# Editing an antibody Fv against microsporidian ribosomal protein L23

The surface this antibody covered on 50S ribosomal protein L23 from Microsporidia was an extended loop and its neighbouring helices, where hydrophobic and charged side chains mingle. All structures and effects here were computed, and none was measured.

Target: MPKYHPKERLLKKDKKPPKLIANRVLATDVILFGISNERSARLMEKDNTLTFRCRTESTKLDIKSAFIELYNHEVVKVNTVNTIKGYKKAYIRLKEEGAALKVANDAGII

Starting Fv: VH: EVQLVESGGDLVKPGGSLKLSCAASRFIFSAMYMSWVRQTPDKRLEWVATINYDGSKTYYPDSVKGRFTISRDNAKNTLYLQMSSLRSEDTAMYYCAREHERSFDYWGQGTSVTVSS VL: DVVMTQTPLSLPVSLGDQASISCRSSQSVLYINGDSLLHWYLQKPGQSPKVLMYKASIRASGVSDRFSGSGSGTDFTLKISRVEAEDLGVYFCSQSLDLPYTFGAGTKLELK

The two are predicted to dock like this:
Amino acid sequence: MPKYHPKERLLKKDKKPPKLIANRVLATDVILFGISNERSARLMEKDNTLTFRCRTESTKLDIKSAFIELYNHEVVKVNTVNTIKGYKKAYIRLKEEGAALKVANDAGII
Amino acid sequence: EVQLVESGGDLVKPGGSLKLSCAASRFIFSAMYMSWVRQTPDKRLEWVATINYDGSKTYYPDSVKGRFTISRDNAKNTLYLQMSSLRSEDTAMYYCAREHERSFDYWGQGTSVTVSS
Amino acid sequence: DVVMTQTPLSLPVSLGDQASISCRSSQSVLYINGDSLLHWYLQKPGQSPKVLMYKASIRASGVSDRFSGSGSGTDFTLKISRVEAEDLGVYFCSQSLDLPYTFGAGTKLELK
């Protein structure tokens, strides 16, 4: 199974809704890209947790399933927050010790 | 390596019913969309059904809608296809397939269904 | 329904030849994120299909770099740089942009 690397996405994408032919989004559209900052780095090290920007319409279950499809690691839980900038941030805690760092490396986050 | 093993194929008469099973292993089954794809005697491939990871959404082409029901049991890592009102054109090799980005990245060996008087 | 047309239906080759298989869709299979939802499968004799390429140009795990995929929109090509005996079989393209998912009729790659 090929490894997915999140693509950089342009800010301020058009707000046109998907047409009816796109009634099911891809996992790569649910999990958009990894967030890399000081807080997300601590979460990886201390809490085995990755931070991603995700599609705003996606549920925690959608994000969990998309993550497992893309990276093939078990997920303990997903927490989300809708930021004031209008995007959804997801905190994805993995089951296997050290898995967050493995996935971050595979996904090009670190 | 992902493993998918279909079973339950048989010879049935038109109008009959049959339930196919697919045992899945070596991947996180409960996170994946799963599908049935069939290969008819002329070797053409036809998508038959898709189910999302928790079974809350199912998808069918018009050719089987209302006659076939895809389902899953995540506790048993098993995918099912309940077929009813079978017709001769349903004769095919039925494959269980895992979806990855809407492609079928792993297929089972298939189970043969023959609908004949 | 999106109709997938493969050419040729039969492709006789000698080992070591370059081979090229065409797949054309009746409407665009381009997804809103820029990916073409067109996939290639190989069915070797007596076996089930196996994914070969997905999203037009991405090789599946374990697939030789002798295989390459290209194209966009409605016209797609699979190329094999040097055909080996293990490449023989039937190649199918498929689209998954729109329901129902549909497949081409297949291209049989066989020895002359």
């Amino acid at each position: 199974m090929p490894k997915y690397h999140p693509k950089e996405r342009l800010l301020k994408k058009d707000k046109k809704p998907p047409k009816l032919i796109a009634n099911r989004v891809l996992a790569t559209d649910v999990i958009l890209f990894g967030i890399s900052n000081e807080r997300s780095a601590r979460l990886m090290e201390k809490d085995n947790t990755l931070t991603f920007r995700c599609r705003t319409e996606s549920t925690k279950l959608d994000i969990k399933s998309a993550f497992i499809e893309l990276y093939n690691h078990e997920v303990v839980k997903v927490n989300t927050v809708n930021t004031i900038k209008g995007y959804k941030k997801a905190y994805i805690r993995l089951k296997e010790e050290g898995a967050a760092l493995k996935v971050a490396n595979d996904a090009g986050i670190i | 390596e992902v493993q998918l093993v279909e079973s339950g194929g048989d010879l049935v008469k038109p109008g009959g019913s049959l339930k196919l099973s697919c045992a899945a292993s070596r991947f996180i089954f409960s996170a994946m969309y799963m599908s049935w794809v069939r290969q008819t005697p002329d070797k053409r491939l036809e998508w038959v059904a898709t189910i999302n990871y928790d079974g809350s959404k199912t998808y069918y082409p018009d050719s089987v809608k209302g006659r076939f029901t895809i389902s899953r049991d995540n506790a048993k890592n098993t995918l099912y296809l309940q077929m009813s009102s079978l017709r001769s054109e349903d004769t095919a090799m039925y494959y269980c397939a895992r979806e990855h980005e809407r492609s079928f990245d792993y297929w089972g060996q298939g189970t043969s269904v023959t609908v004949s008087s | 329904d999106v109709v997938m047309t493969q050419t040729p239906l039969s492709l006789p080759v000698s080992l070591g030849d370059q081979a090229s298989i065409s797949c054309r869709s009746s409407q665009s299979v381009l997804y809103i994120n820029g990916d073409s939802l067109l996939h290639w499968y190989l069915q070797k004799p007596g076996q089930s299909p196996k994914v070969l390429m997905y999203k037009a140009s991405i090789r599946a795990s374990g697939v030789s770099d002798r295989f390459s995929g290209s194209g966009s929109g409605t016209d797609f090509t699979l190329k094999i740089s040097r055909v080996e005996a293990e490449d023989l079989g039937v190649y199918f393209c498929s689209q998954s942009l729109d329901l129902p998912y549909t497949f081409g009729a297949g291209t049989k790659l066989e020895l002359k």

Numbering runs sequentially along each chain. Antibody residues carry VH or VL, and all others belong to the target. Each design was built on and compared with the running best, initially the starting Fv.

## VH T50S and VL L37I

VH T50 in CDR-H2 grazed R24, and VL L37 in CDR-L1 grazed L26. Together, these conservative edits were predicted to weaken binding. Both replacements kept those faint contacts and VH Y59 came against R24, leaving no evident explanation.

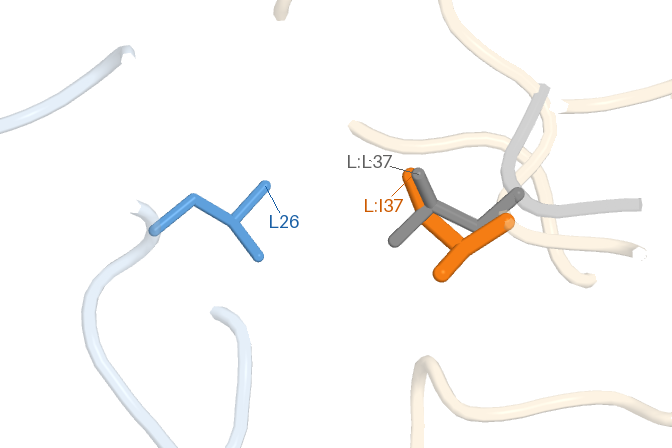
VL L37I beside L26, with the old side chain gray, the new one orange and target residues blue. Each close-up shows one of several predicted models, with close polar atoms joined by dashes; a bond that most other predictions lack is treated as absent in the text.

## VH E101R and VL Y31G

VH E101 in CDR-H3 made a backbone hydrogen bond to E69, despite their like charges. VL Y31 in CDR-L1 lay against L26 and D29, hydrogen-bonding to the latter. Predicted binding weakened sharply, and no reliable pose emerged. Losing the tyrosine, introducing a long cation, or both could have been responsible.

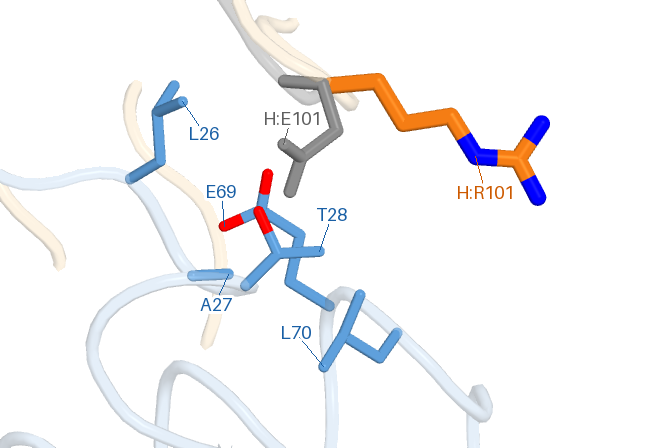
VH E101R with L26, A27, T28, E69 and L70.

## VH Y53L and VH E101S

VH Y53 in CDR-H2 covered L61, D62 and S65 and hydrogen-bonded to D62, while VH E101 met E69. This pair was predicted to weaken binding greatly. The complex could not be modelled reliably, though leucine plainly lacks the hydroxyl that suited D62.

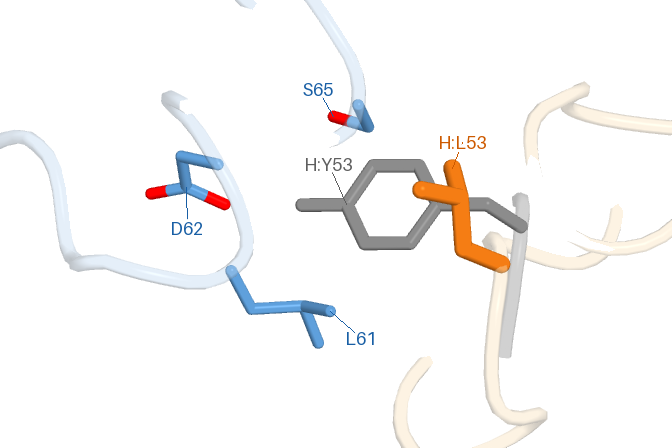
VH Y53L with L61, D62 and S65.

## VL L97K

VL L97 in CDR-L3 brushed I21. Lysine there was predicted to weaken binding. It found no lasting contact, perhaps because a charged side chain suits this hydrophobic spot poorly.

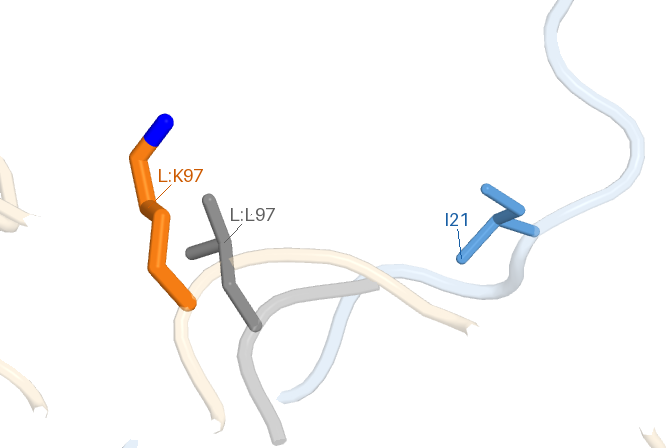
VL L97K near I21.

## VL Y31L and VL D35Y

In CDR-L1, VL Y31 engaged L26 and D29, while VL D35 only skimmed L26. The design was expected to weaken binding. Leucine retained L26 but lost D29, and the new tyrosine held no contact. The missing hydrogen bond was a plausible cause, though not an isolated one.

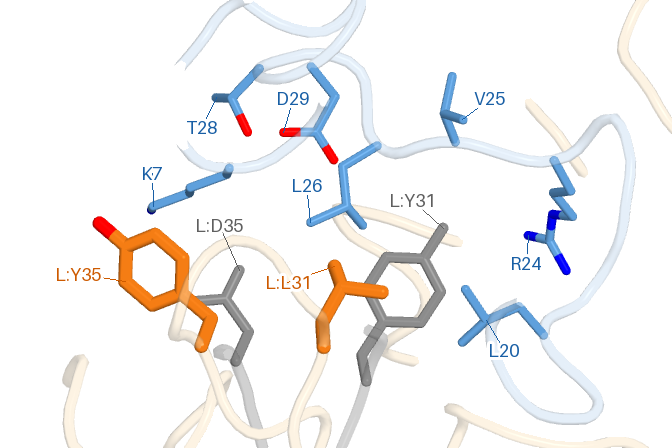
VL Y31L and VL D35Y, with target residues including L26 and D29.

## VH K57F and VL D98E

Neither VH K57 in CDR-H2 nor VL D98 in CDR-L3 touched the target consistently. The edits were predicted to strengthen binding, and this design became the running best. Phenylalanine settled against N23, the longer glutamate reached K19, and VH Y59 gained a hydrogen bond to the A22 backbone. Wider coverage of the target loop probably helped, but the credit could not be divided.

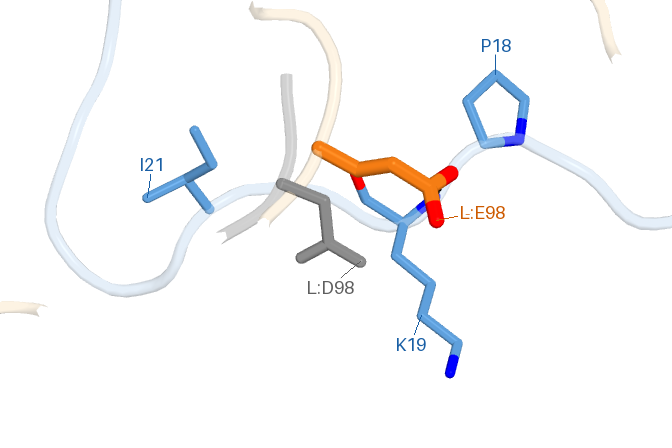
VL D98E with P18, K19 and I21.

## VH E99N and VH R102L

In CDR-H3, VH E99 formed a salt bridge with R24. VH R102 contacted I21 and L26 and hydrogen-bonded to the R24 backbone, despite the nearby positive charge. Replacing both weakened predicted binding. Leucine rested against I21, R24 and L26, but asparagine only grazed R24 and E69, and neighbouring contacts rearranged. Losing the salt bridge and hydrogen bond likely outweighed any relief from repulsion.

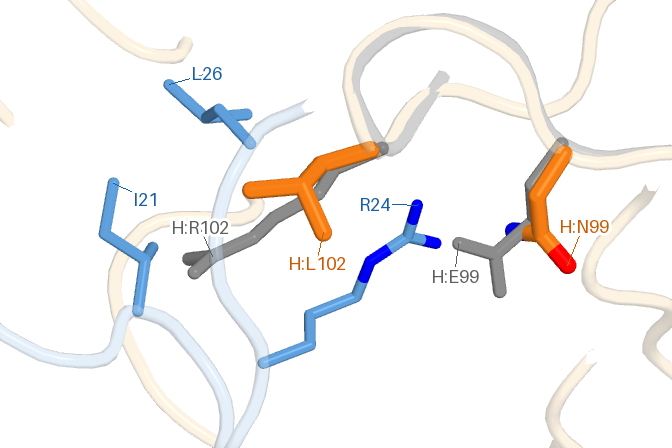
VH R102L and VH E99N with I21, R24 and L26, the old binder overlaid on the new pose.

## VH M32R and VL Y101F

VH M32 in CDR-H1 lay against E69. VL Y101 in CDR-L3 touched I21 and hydrogen-bonded to R24. This combination was predicted to strengthen binding and became the running best. Arginine kept the E69 contact, phenylalanine kept I21 without the hydrogen bond, and the VH A31 backbone bonded to S65. A positive charge near E69 may have helped, although no salt bridge appeared and neither edit was tried alone.

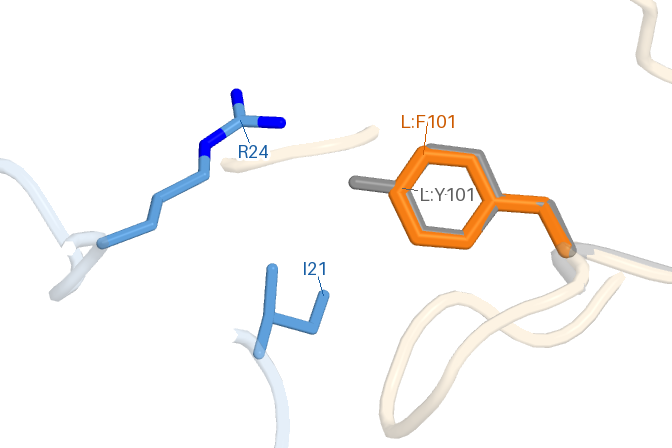
VL Y101F with I21 and R24, the old binder overlaid on the new pose.

## VH I28F and VL Y54W

VH I28 in CDR-H1 rested on I68 and E74, whereas framework residue VL Y54 had no regular contact. Enlarging both was predicted to weaken binding. Phenylalanine additionally reached N72 and H73, VH E101 gained hydrogen bonds to T28, and tryptophan stayed unengaged. Those gains did not explain the result.

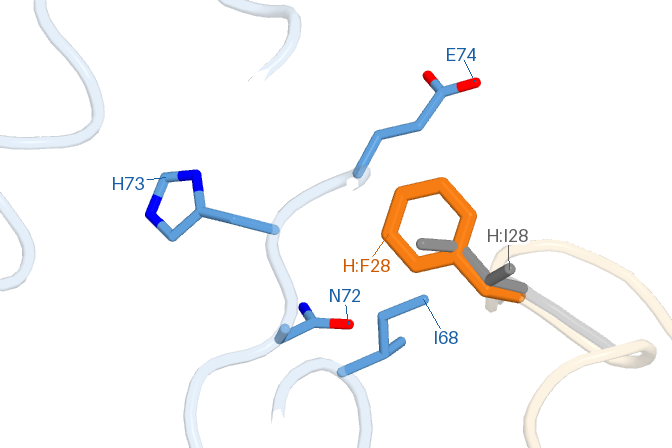
VH I28F with I68, N72, H73 and E74.

## VH Y59A

VH Y59 in CDR-H2 leaned on I21 and hydrogen-bonded to the A22 backbone. Alanine was predicted to weaken binding severely. Both interactions vanished, the pose shifted, and VH F57 left N23, suggesting that the tyrosine anchored this side of the interface.

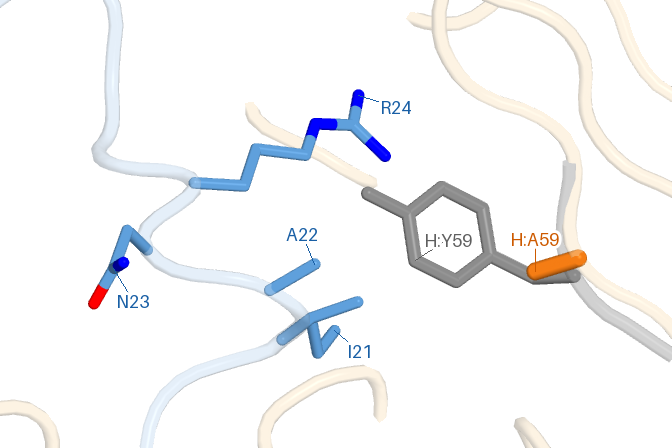
VH Y59A with I21, A22, N23 and R24.

## VH F57E and VL E98Y

VH F57 sat against N23, while VL E98 now just brushed I21. The prediction for this pair was weaker binding. Neither replacement held a contact, and VH Y59 lost its bond to A22, apparently undoing the earlier gain along this loop.

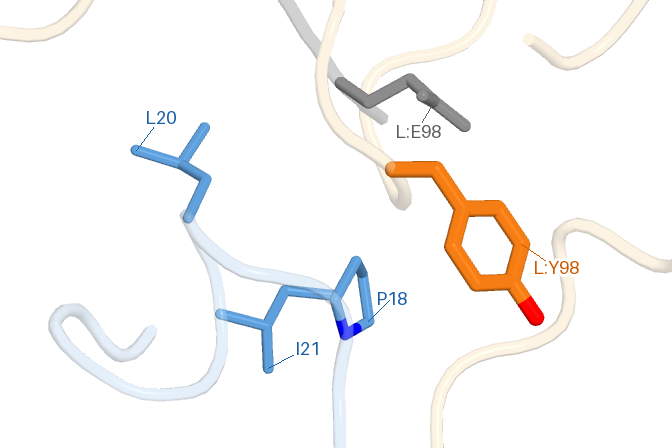
VL E98Y with P18, L20 and I21.

## VH Y53L and VL I32M

VH Y53 spanned L61, D62 and S65, while VL I32 in CDR-L1 had no persistent partner. The edits were predicted to weaken binding. Leucine merely grazed S65, methionine skimmed D29 and R55, and VH A31 lost its bond to S65. New contacts from VH E101 to L26, A27 and T28 seemingly could not compensate.

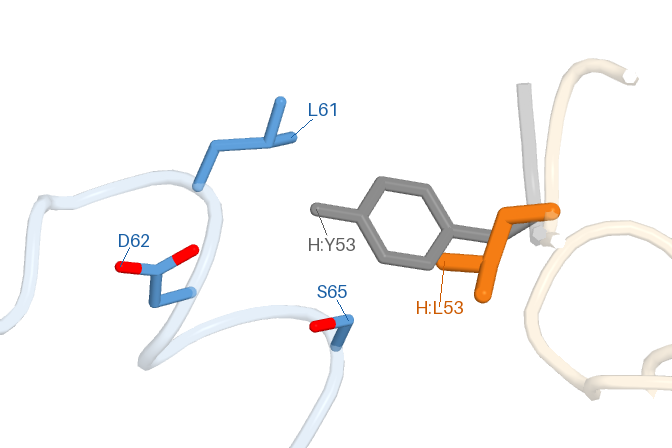
VH Y53L beside L61, D62 and S65.

## VH Y53M

Here the tyrosine covering L61, D62 and S65 was replaced alone. Methionine was also expected to weaken binding. It kept only S65, so, like leucine, it probably could not substitute for the ring's reach and the hydroxyl's bond to D62.

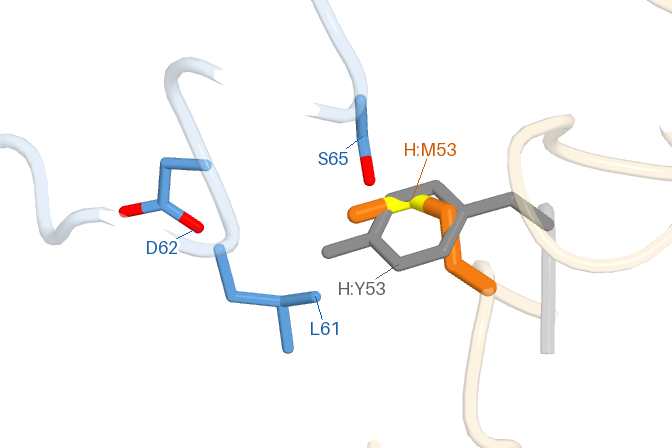
VH Y53M with L61, D62 and S65.

## VH R102N

VH R102 touched I21 and L26 and bonded to the R24 backbone. Shortening it to asparagine weakened predicted binding. Asparagine hydrogen-bonded to R24 and kept L26, but the pose moved: this residue, VH Y59 and VL F101 all lost I21, and the bond to A22 broke. Arginine's combination of length and polarity probably mattered, since asparagine and leucine each offer only part of it.

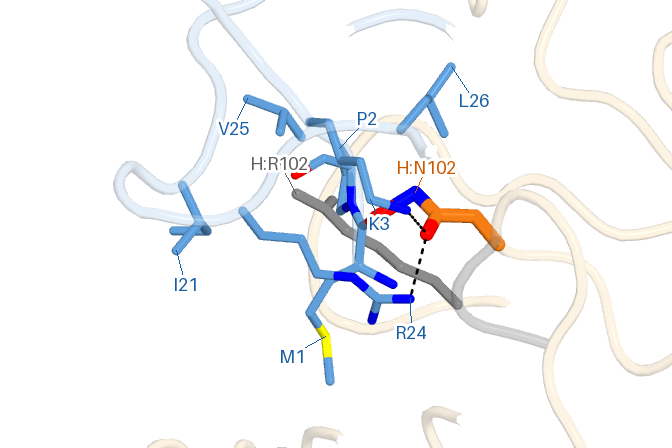
VH R102N, with target residues including I21, R24 and L26.

## VH I28F and VH Y33F

In CDR-H1, VH I28 contacted I68 and E74, and VH Y33 lay against R24. Phenylalanine at both positions was predicted to weaken binding. Those contacts survived and VH F28 added H73, so the cause was unclear. Both designs containing VH F28 fared worse, but each carried another edit.

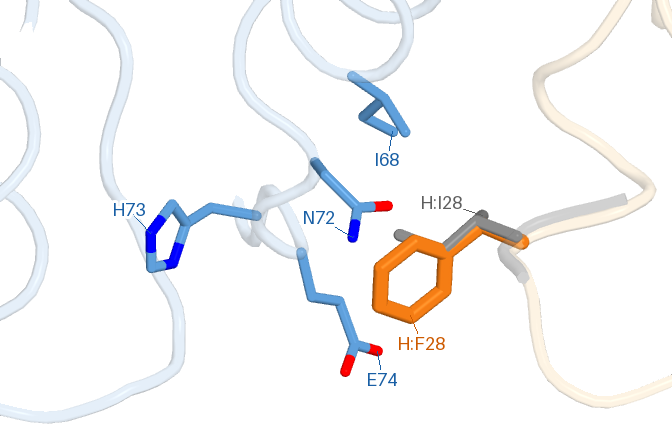
VH I28F with I68, N72, H73 and E74.

## VH E101R and VH D105V

In CDR-H3, VH E101 made its backbone bond to E69, while VH D105 had no stable target contact. Predicted binding weakened drastically, with no dependable pose. This second collapse with VH R101 suggested that arginine fitted poorly despite the nearby E69, although valine might have disturbed the loop.

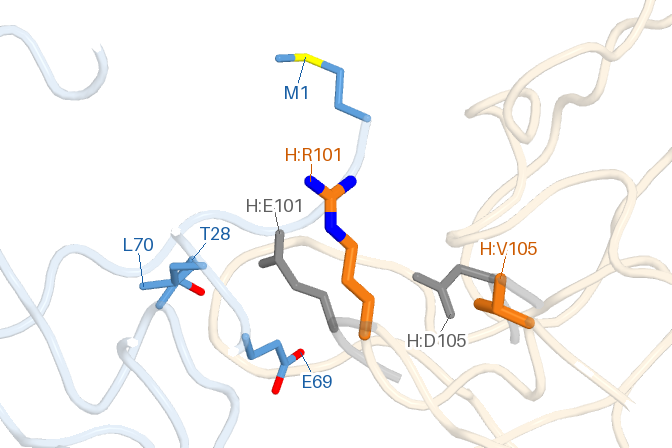
VH E101R and VH D105V with M1, T28, E69 and L70.

## VH E101M

VH E101, bonded to E69 through its backbone, was changed alone. Methionine was predicted to strengthen binding, giving a new running best. It preserved that bond and nestled against L26 and T28, although VL L37 lost L26. The site seemed to prefer a long, uncharged side chain, consistent with the poor designs carrying short serine or charged arginine.

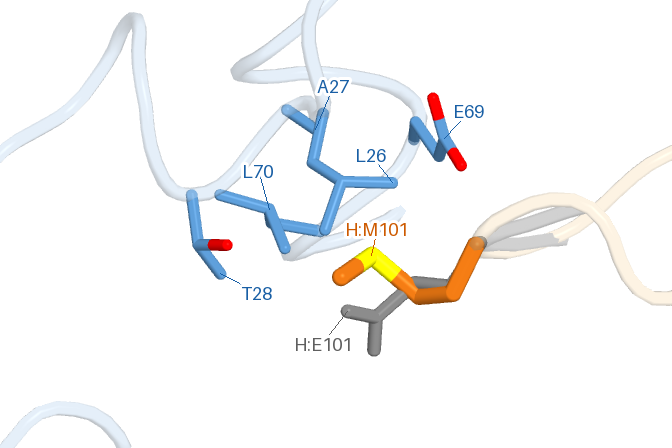
VH E101M with L26, A27, T28, E69 and L70.

## What this target wants from a binder

The best design overall carried VH M32R, VH K57F, VH E101M, VL D98E and VL Y101F. Its interface was modelled confidently, and it was predicted to bind far more strongly than the starting Fv.

Final Fv: VH: EVQLVESGGDLVKPGGSLKLSCAASRFIFSARYMSWVRQTPDKRLEWVATINYDGSFTYYPDSVKGRFTISRDNAKNTLYLQMSSLRSEDTAMYYCAREHMRSFDYWGQGTSVTVSS VL: DVVMTQTPLSLPVSLGDQASISCRSSQSVLYINGDSLLHWYLQKPGQSPKVLMYKASIRASGVSDRFSGSGSGTDFTLKISRVEAEDLGVYFCSQSLELPFTFGAGTKLELK

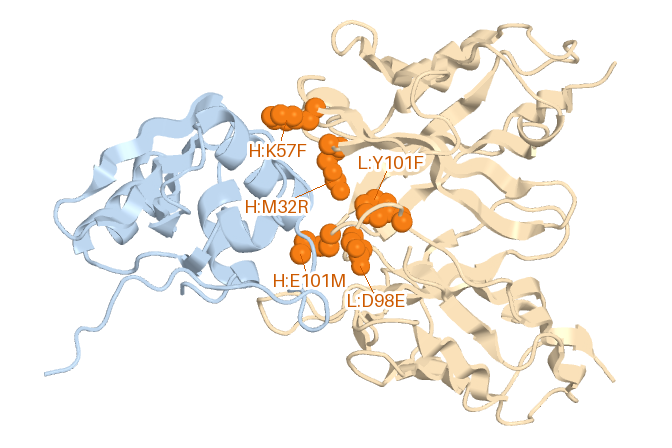
The final complex, with the target pale blue, the binder pale orange and side chains differing from the start as orange spheres.

The predictions favored tyrosines that both pack and hydrogen-bond: VH Y59 at I21 and A22, VH Y53 at L61, D62 and S65, and, less certainly, VL Y31 at L26 and D29. In CDR-H3, they favored hydrophobic VH M101 against L26 and T28, long VH R102 across I21, R24 and L26, and probably acidic VH E99 opposite R24.

Around the edges, they favored hydrophobic VL L97 near P18 and I21. Aromatic VH F57 at N23 and acidic VL E98 at K19 were supported only as a pair, as were basic VH R32 at E69 and aromatic VL F101 at I21.

The predictions argued against shrinking the anchoring tyrosines or VH R102, putting lysine at VL 97, and probably arginine or serine at VH 101. Extra contacts alone were no guarantee, as the designs with bulkier VH F28 showed.